User: The target is the inhibitor of sigma-G, Gin, from Bacillales.

Target sequence: MTSIIDRMISINNYKNKVKWCVICDQGWVEILKEAKSNKLILCCSECESTWEHPNYVHNAEKASSTDELLVEPDDDEIKHWEKYIIER

Starting binder: GEEREELRRLIRYAREQIRQLERALASRKPFRMRIVRFPVEDDIPLYEVRVRPRRSGSMSDEEREFIRRVIRRVIRDLRRLIRYLERQL

Backbone model:
């Protein structure tokens, strides 16, 4: 029971944060997954600008957008990008 | 006590997510969606859902049906979570 409540407390916390967004300066860029393709993507929690790889998230000119359904990847799916995550 | 009130807050949050998803199911407008799953211990996920208008496009019938299947699964999981939490009160 306590673990569910602890997760509720963190619901509005960002998951898999990579960088503070350079586009809007109001949110964190997070690792998400396009649900249909299973492709990983970086996406700002606020303005929803996207990048294809963590190395590009500092570069506003490489930002894009998507209309795809985005979901949270499993820990196994993000293992090769784990080193880019600031706080888990 | 404090634990019981936190359970009530979680139930209210889950119900609000369901309402948002039901509005998306009913909508004819193209939308984009973000669903973040928070696994809880053992079995019952919690979800944070965001629905926004599409920036530039329509939704094909195939895209809409795919997303609607995902939404129905999430609603089912959230209702299961609510029933579980209500038993803890």
């Amino acid at each position: 029971m306590t673990s569910i409540i602890d997760r509720m407390i963190s619901i509005n916390n960002y998951k898999n944060k990579v960088k503070w967004c350079v586009i809007c300066d109001q949110g964190w860029v997070e690792i998400l997954k396009e649900a249909k393709s299973n492709k990983l993507i970086l996406c700002c929690s606020e303005c929803e600008s996207t990048w294809e790889h963590p190395n590009y998230v500092h570069n506003a000119e490489k930002a894009s957008s998507t209309d795809e359904l985005l979901v949270e990847p499993d820990d196994d799916e993000i293992k090769h990008w784990e080193k880019y995550i600031i706080e888990r | 006590g404090e634990e019981r009130e936190e359970l009530r807050r979680l139930i209210r949050y889950a119900r609000e997510q369901i309402r948002q998803l039901e509005r998306a199911l009913a909508s004819r407008k193209p939308f984009r969606m973000r669903i973040v799953r928070f696994p809880v211990e053992d079995d019952i996920p919690l979800y944070e859902v965001r629905v926004r208008p599409r920036r530039s496009g329509s939704m094909s019938d195939e895209e809409r049906e795919f997303i609607r299947r995902v939404i129905r699964r999430v609603i089912r999981d959230l209702r299961r979570l609510i029933r579980y939490l209500e038993r803890q009160l």

Expert: All structures and outcomes here are computed predictions, with no experimental check.

User: Binder M33 touches target L69, and binder V36 touches target E72, both from the binder's first strand. What is the expected effect of M33V and V36Q?

Expert: They are expected to enhance binding, so this candidate becomes the reference. V33 keeps the L69 contact and backbone pairing with target L70. Q36 touches target L32 and hydrogen-bonds to target E30, which binder R34 releases. Valine suits strands and glutamine adds a polar partner, so either may help.

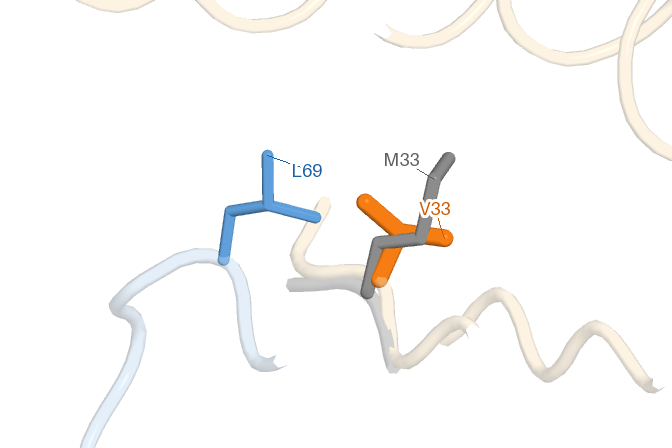
M33V beside target L69, with the old side chain gray, the new one orange and target residues blue. Dashes in these pictures mark polar contacts in a single prediction; the description keeps to bonds found in a majority of the models.

User: Rate R34L, F38L, E48F and S56R for affinity. R34 touches target L32 and L70 and hydrogen-bonds to the C44 and S45 backbone. F38 meets target K15, S56 bonds to target D67, and binder E48 has no steady partner.

Expert: Strongly negative, most likely: no reliable complex is predicted. Leucine cannot reproduce R34's side-chain hydrogen bonds, which is one possible cause.

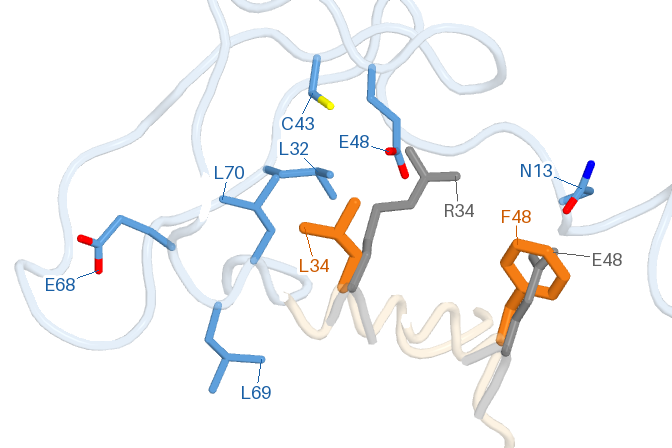
R34L and E48F overlaid on the reference pose, near target N13, L32, E48 and L70.

User: What's the likely effect of Y13N, R34M, R54A and R55K? Y13 has no steady contact, and R34 sits as before. In the loop, R54 touches target D67, while R55 forms a salt bridge with target E48 and contacts S65 through D67.

Expert: Likely a large loss, with no dependable placement on the target. Methionine keeps much of R34's length without its charge, and the weakened polar network may extend to the loop.

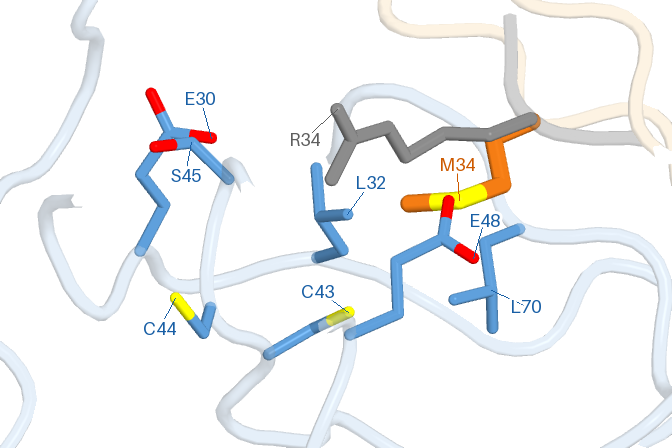
R34M overlaid on the reference pose, near target L32, C44, S45 and L70.

User: F38 rests against target K15, and R50 hydrogen-bonds to the target S45 backbone. Does binding survive F38M and R50H intact?

Expert: No, it is predicted to weaken sharply, leaving the docking uncertain. Losing the flat ring or arginine's reach could be responsible.

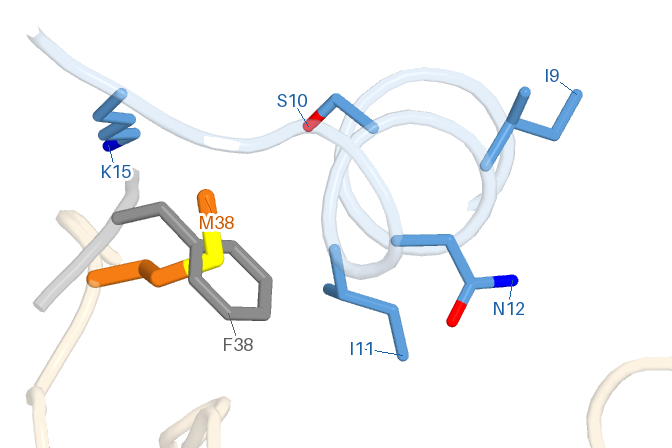
F38M near target I11 and K15.

User: How do R9K, F38E, R54H and R55K affect recognition? R9 has no steady partner, F38 meets target K15, and both loop arginines contact target D67.

Expert: Predicted recognition suffers badly, and no convincing arrangement emerges. Glutamate might seem suited to K15, but it removes a hydrophobic ring, and the loop also loses both arginines.

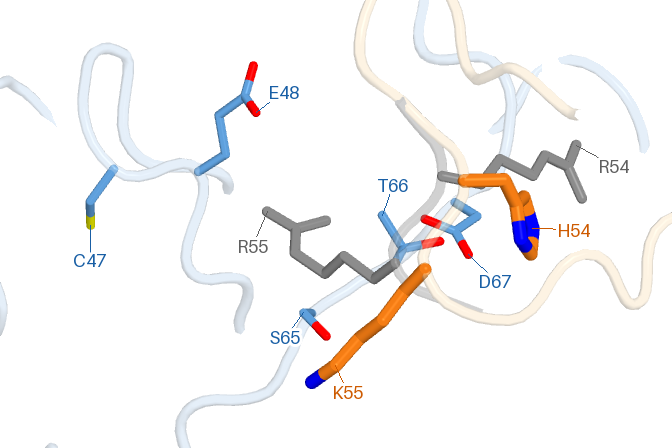
R55K and R54H overlaid on the reference pose, near target E48, T66 and D67.

User: V33A and Q88L: good idea or bad? V33 touches target L69, while Q88, in the second helix, lacks a steady contact.

Expert: Good idea: predicted affinity rises, making this the reference. A33 gives up L69 but retains backbone pairing with target L70, and L88 finds no steady partner. Binder P39 gains target Y14, while binder R37 loses its salt bridge to target D74. These contacts don't clearly explain the gain.

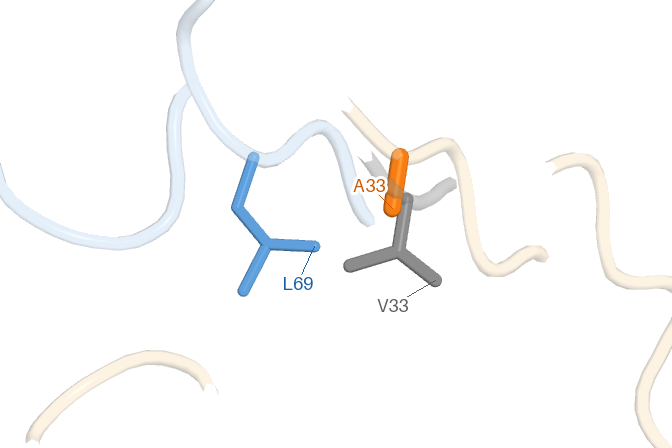
V33A beside target L69.

User: What should I expect from I35V, E41S, E48Q and L81W? I35 touches target L69, E41 and binder E48 form salt bridges with target R7 and K15 respectively, and L81 grazes target M8.

Expert: Expect greatly diminished binding. V35 keeps its backbone pairing but loses L69, and both salt bridges disappear. W81 settles against M8, apparently without making up for those losses.

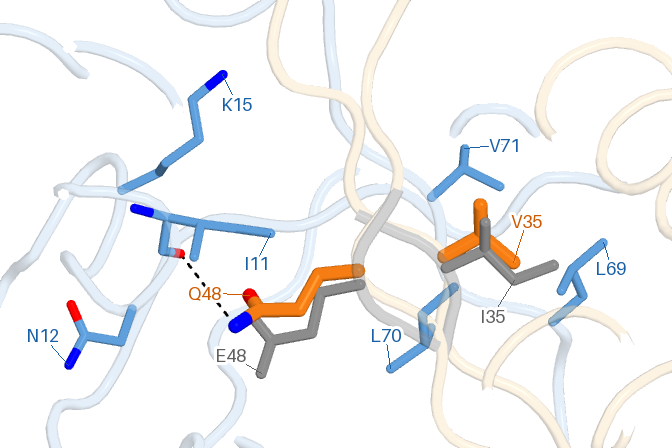
I35V and E48Q near target I11, K15 and L69.

User: Rate R37Q and F38Y. R37 just brushes target E72, and F38 now lies against target I11, Y14 and K15.

Expert: Very negative, most likely, with no trustworthy binding geometry. Tyrosine's hydroxyl may fit poorly beside I11, though R37Q could also contribute.

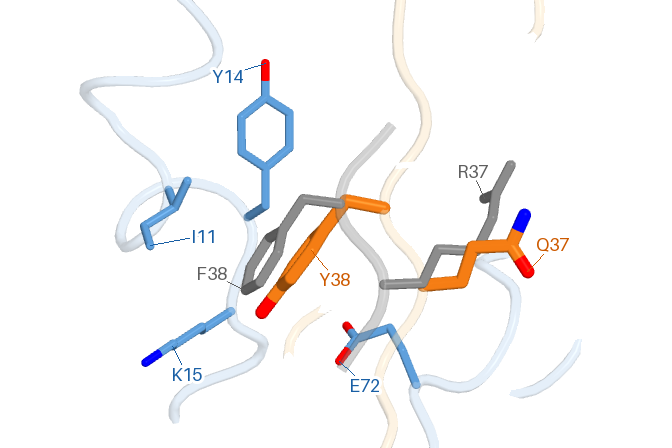
F38Y and R37Q overlaid on the reference pose, near target I11, Y14, K15 and E72.

User: What's the likely effect of L7M, A33D, E48L and Y84R? L7 and Y84 touch target I5 and I4 respectively, A33 pairs with target L70, and binder E48 with target K15.

Expert: Likely a severe loss, as the complex is no longer well defined. D33 and R84 would put charges near hydrophobic target residues, while L48 removes a salt bridge.

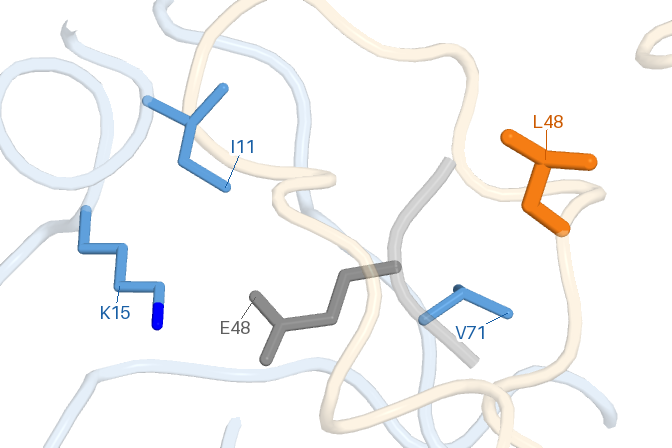
E48L overlaid on the reference pose, near target I11, K15 and V71.

User: A33 pairs with the target L70 backbone, and S56 hydrogen-bonds to target D67. Does binding survive A33Y and S56Q?

Expert: No, it weakens drastically in the prediction, with no settled fit. Tyrosine may be too bulky where alanine, valine and methionine fit, or glutamine may disturb the loop.

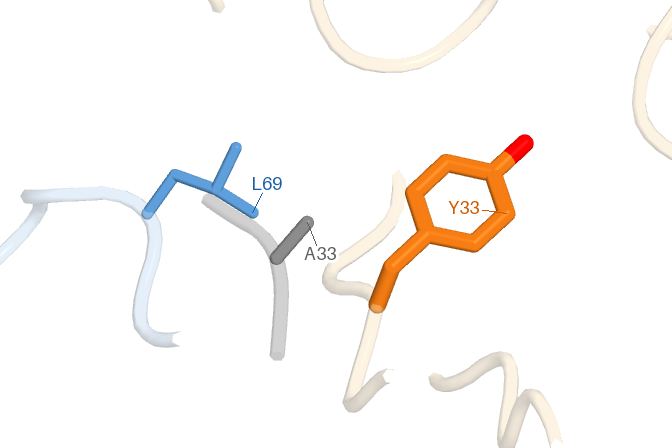
A33Y beside target L69.

User: How does recognition respond to P39E, R54K, E63D and L81I? P39 touches target Y14, R54 touches target D67, E63 sits near like-charged target E68, and L81 skims target M8.

Expert: Modelled recognition suffers greatly. D63 gains a salt bridge to target K36 but stays near E68, and K54 keeps D67. E39 loses Y14, I81 has no steady partner, and binder Q36 loses its bond to target E30. Those losses may outweigh the new bridge.

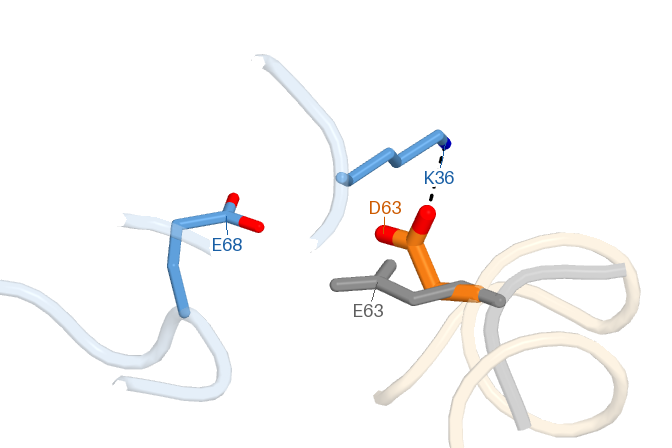
E63D beside target K36 and E68.

User: R32M, I35L, L46W and L81D: good or bad? R32 forms a salt bridge with target E48, while I35, L46 and L81 meet target L69, I11 and, lightly, M8.

Expert: Bad idea: predicted binding drops steeply, and no credible complex remains. Methionine cannot keep the bridge, and aspartate probably suits the greasy M8 surroundings poorly.

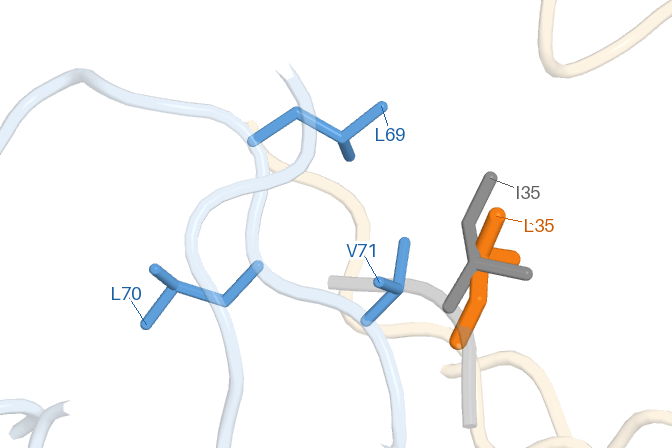
I35L near target L69, L70 and V71.

User: What is expected from L10F, A33V, E48R and R50K? L10, in the first helix, touches target M8, and A33 pairs with target L70. On the second strand, binder E48 pairs with target K15, and R50 bonds to target S45, E46 and E48.

Expert: They are expected to enhance binding, giving a new reference. F10 covers target M8, I9 and I11, and V33 regains target L69. R48 bonds to the target I11 and N13 backbone and forms a salt bridge with E30, while K50 keeps only S45. Broader hydrophobic coverage and arginine's reach may both contribute.

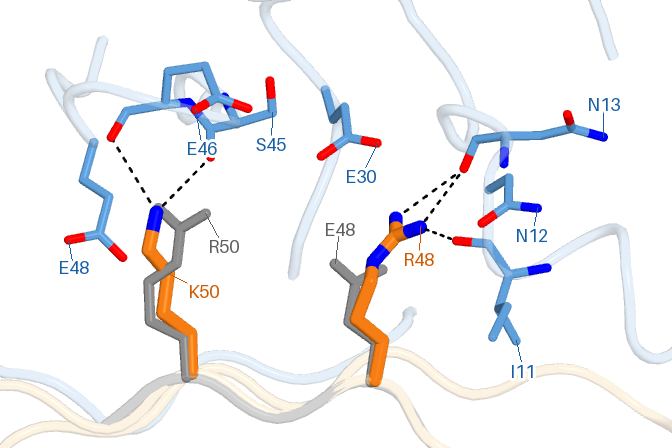
E48R and R50K near target I11, N13, E30 and S45.

User: Rate R54K, R55Q, E63G and I67L. R54 and R55 bond to target D67, with R55 also contacting S65 and T66. E63 remains near target E68, and I67 touches target L69.

Expert: Heavily negative, most likely, with the binder's position unresolved. Any relief of charge repulsion may be outweighed by losing the loop arginines or loosening the helix with glycine.

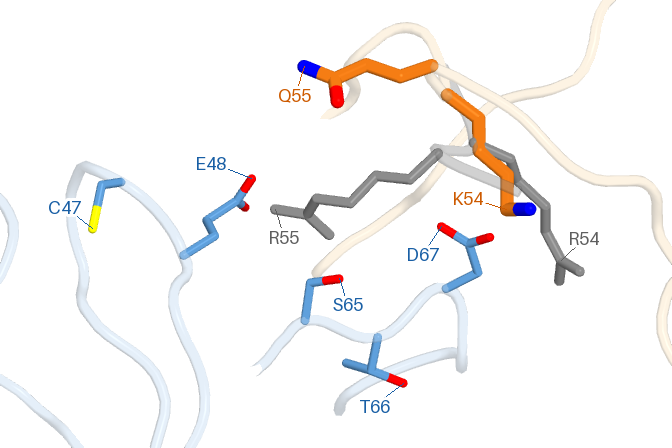
R55Q and R54K overlaid on the reference pose, near target S65, T66 and D67.

User: What's the likely effect of Y13F and R37M? Y13 touches target I11, while R37 touches target E72 and bonds through its backbone to target K15.

Expert: Likely no real change, so the reference stays. Both replacements keep those contacts, suggesting the hydroxyl and charge are dispensable here, although binder R48 loses its bridge to target E30.

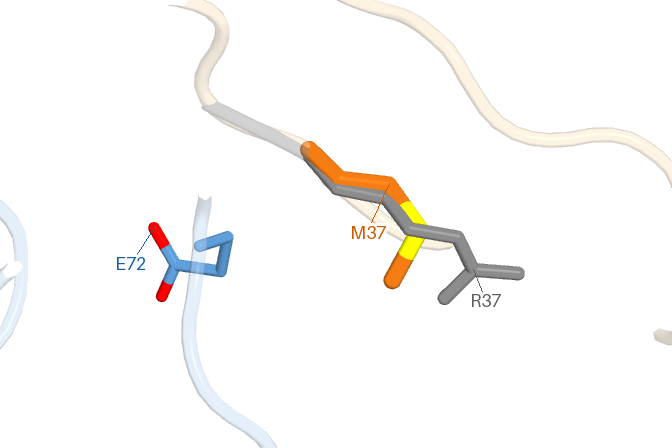
R37M beside target E72.

User: Does binding survive R34Y, Q36M, R37K and E41Y? R34 bonds to target C44, S45 and E48, Q36 to target E30, R37 to target K15, and E41 to target R7.

Expert: No, it is predicted to weaken severely, without a clear docking mode. Removing two salt bridges and Q36's hydrogen bond together probably costs too much.

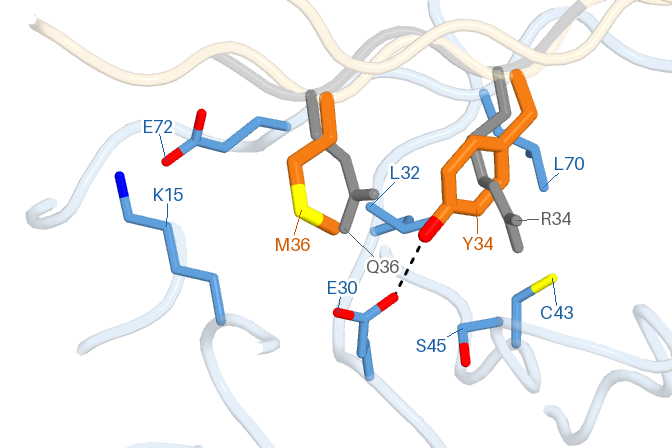
R34Y and Q36M near target E30, L32, S45 and L70.

User: How do I35V, P39K, R55E and F66D affect recognition? I35 touches target L69, P39 grazes target R7, R55 contacts target S65 through D67, and F66 rests on target A35 and K36.

Expert: Predicted recognition deteriorates sharply, leaving no believable fit. K39 and E55 would each approach a like charge, while V35 and D66 offer less hydrophobic surface.

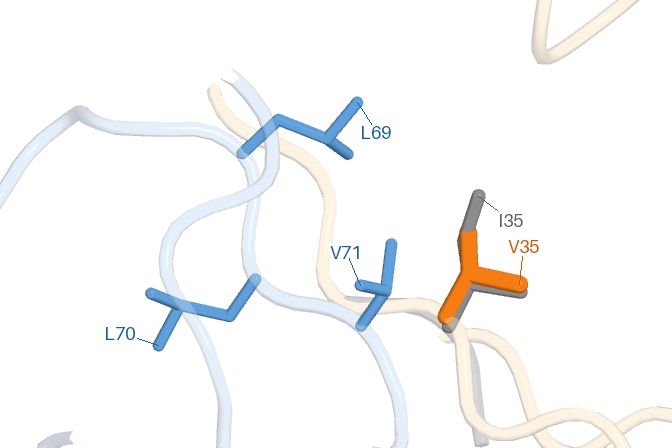
I35V near target L69, L70 and V71.

User: E2R, V40I, R72E and L81F: good or bad? V40 touches target M8 and bonds through its backbone to target R7. The other three have no steady target contacts.

Expert: Good idea: computed affinity rises, and this becomes the reference. I40 keeps its bond and lies against target I4, R7 and M8, while F81 also reaches M8. R2 and binder E72 still lack partners, so fuller packing against the target helix is the likeliest explanation.

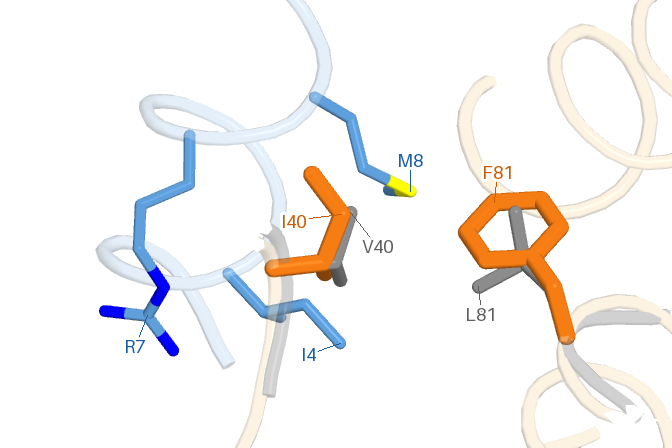
V40I and L81F near target I4, R7 and M8.

User: Which design is best overall, and what does this target want?

Expert: That last candidate, which has a confidently modelled interface and is predicted to bind far better than the start.

Final binder: GREREELRRFIRYAREQIRQLERALASRKPFRVRIQRFPIEDDIPLYRVKVRPRRSGSMSDEEREFIRRVIERVIRDLRRFIRYLERLL

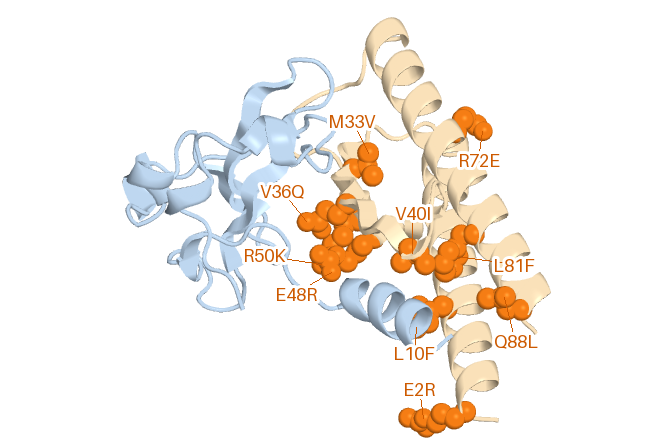
The final complex, with the target pale blue, the binder pale orange and side chains differing from the start as orange spheres.

The predictions favor covering the target's helical I4, M8 and I11 with hydrophobic side chains: binder F10, F38, I40, L46, F81 and Y84. Binder V33 and I35 pair with the target backbone at L70 and E72 while covering L69.

Around these, they favor long polar side chains: binder Q36 and R48 for target E30, R32 and R34 for target E48, E41 for target R7, and R54 and R55 along target S65 through D67.

They disfavor candidates that replace binder R34, I35, F38, R54 or R55, or add charge beside hydrophobic patches, while F13 and M37 appear tolerated. Because every candidate combines changes, each single-position preference remains an inference.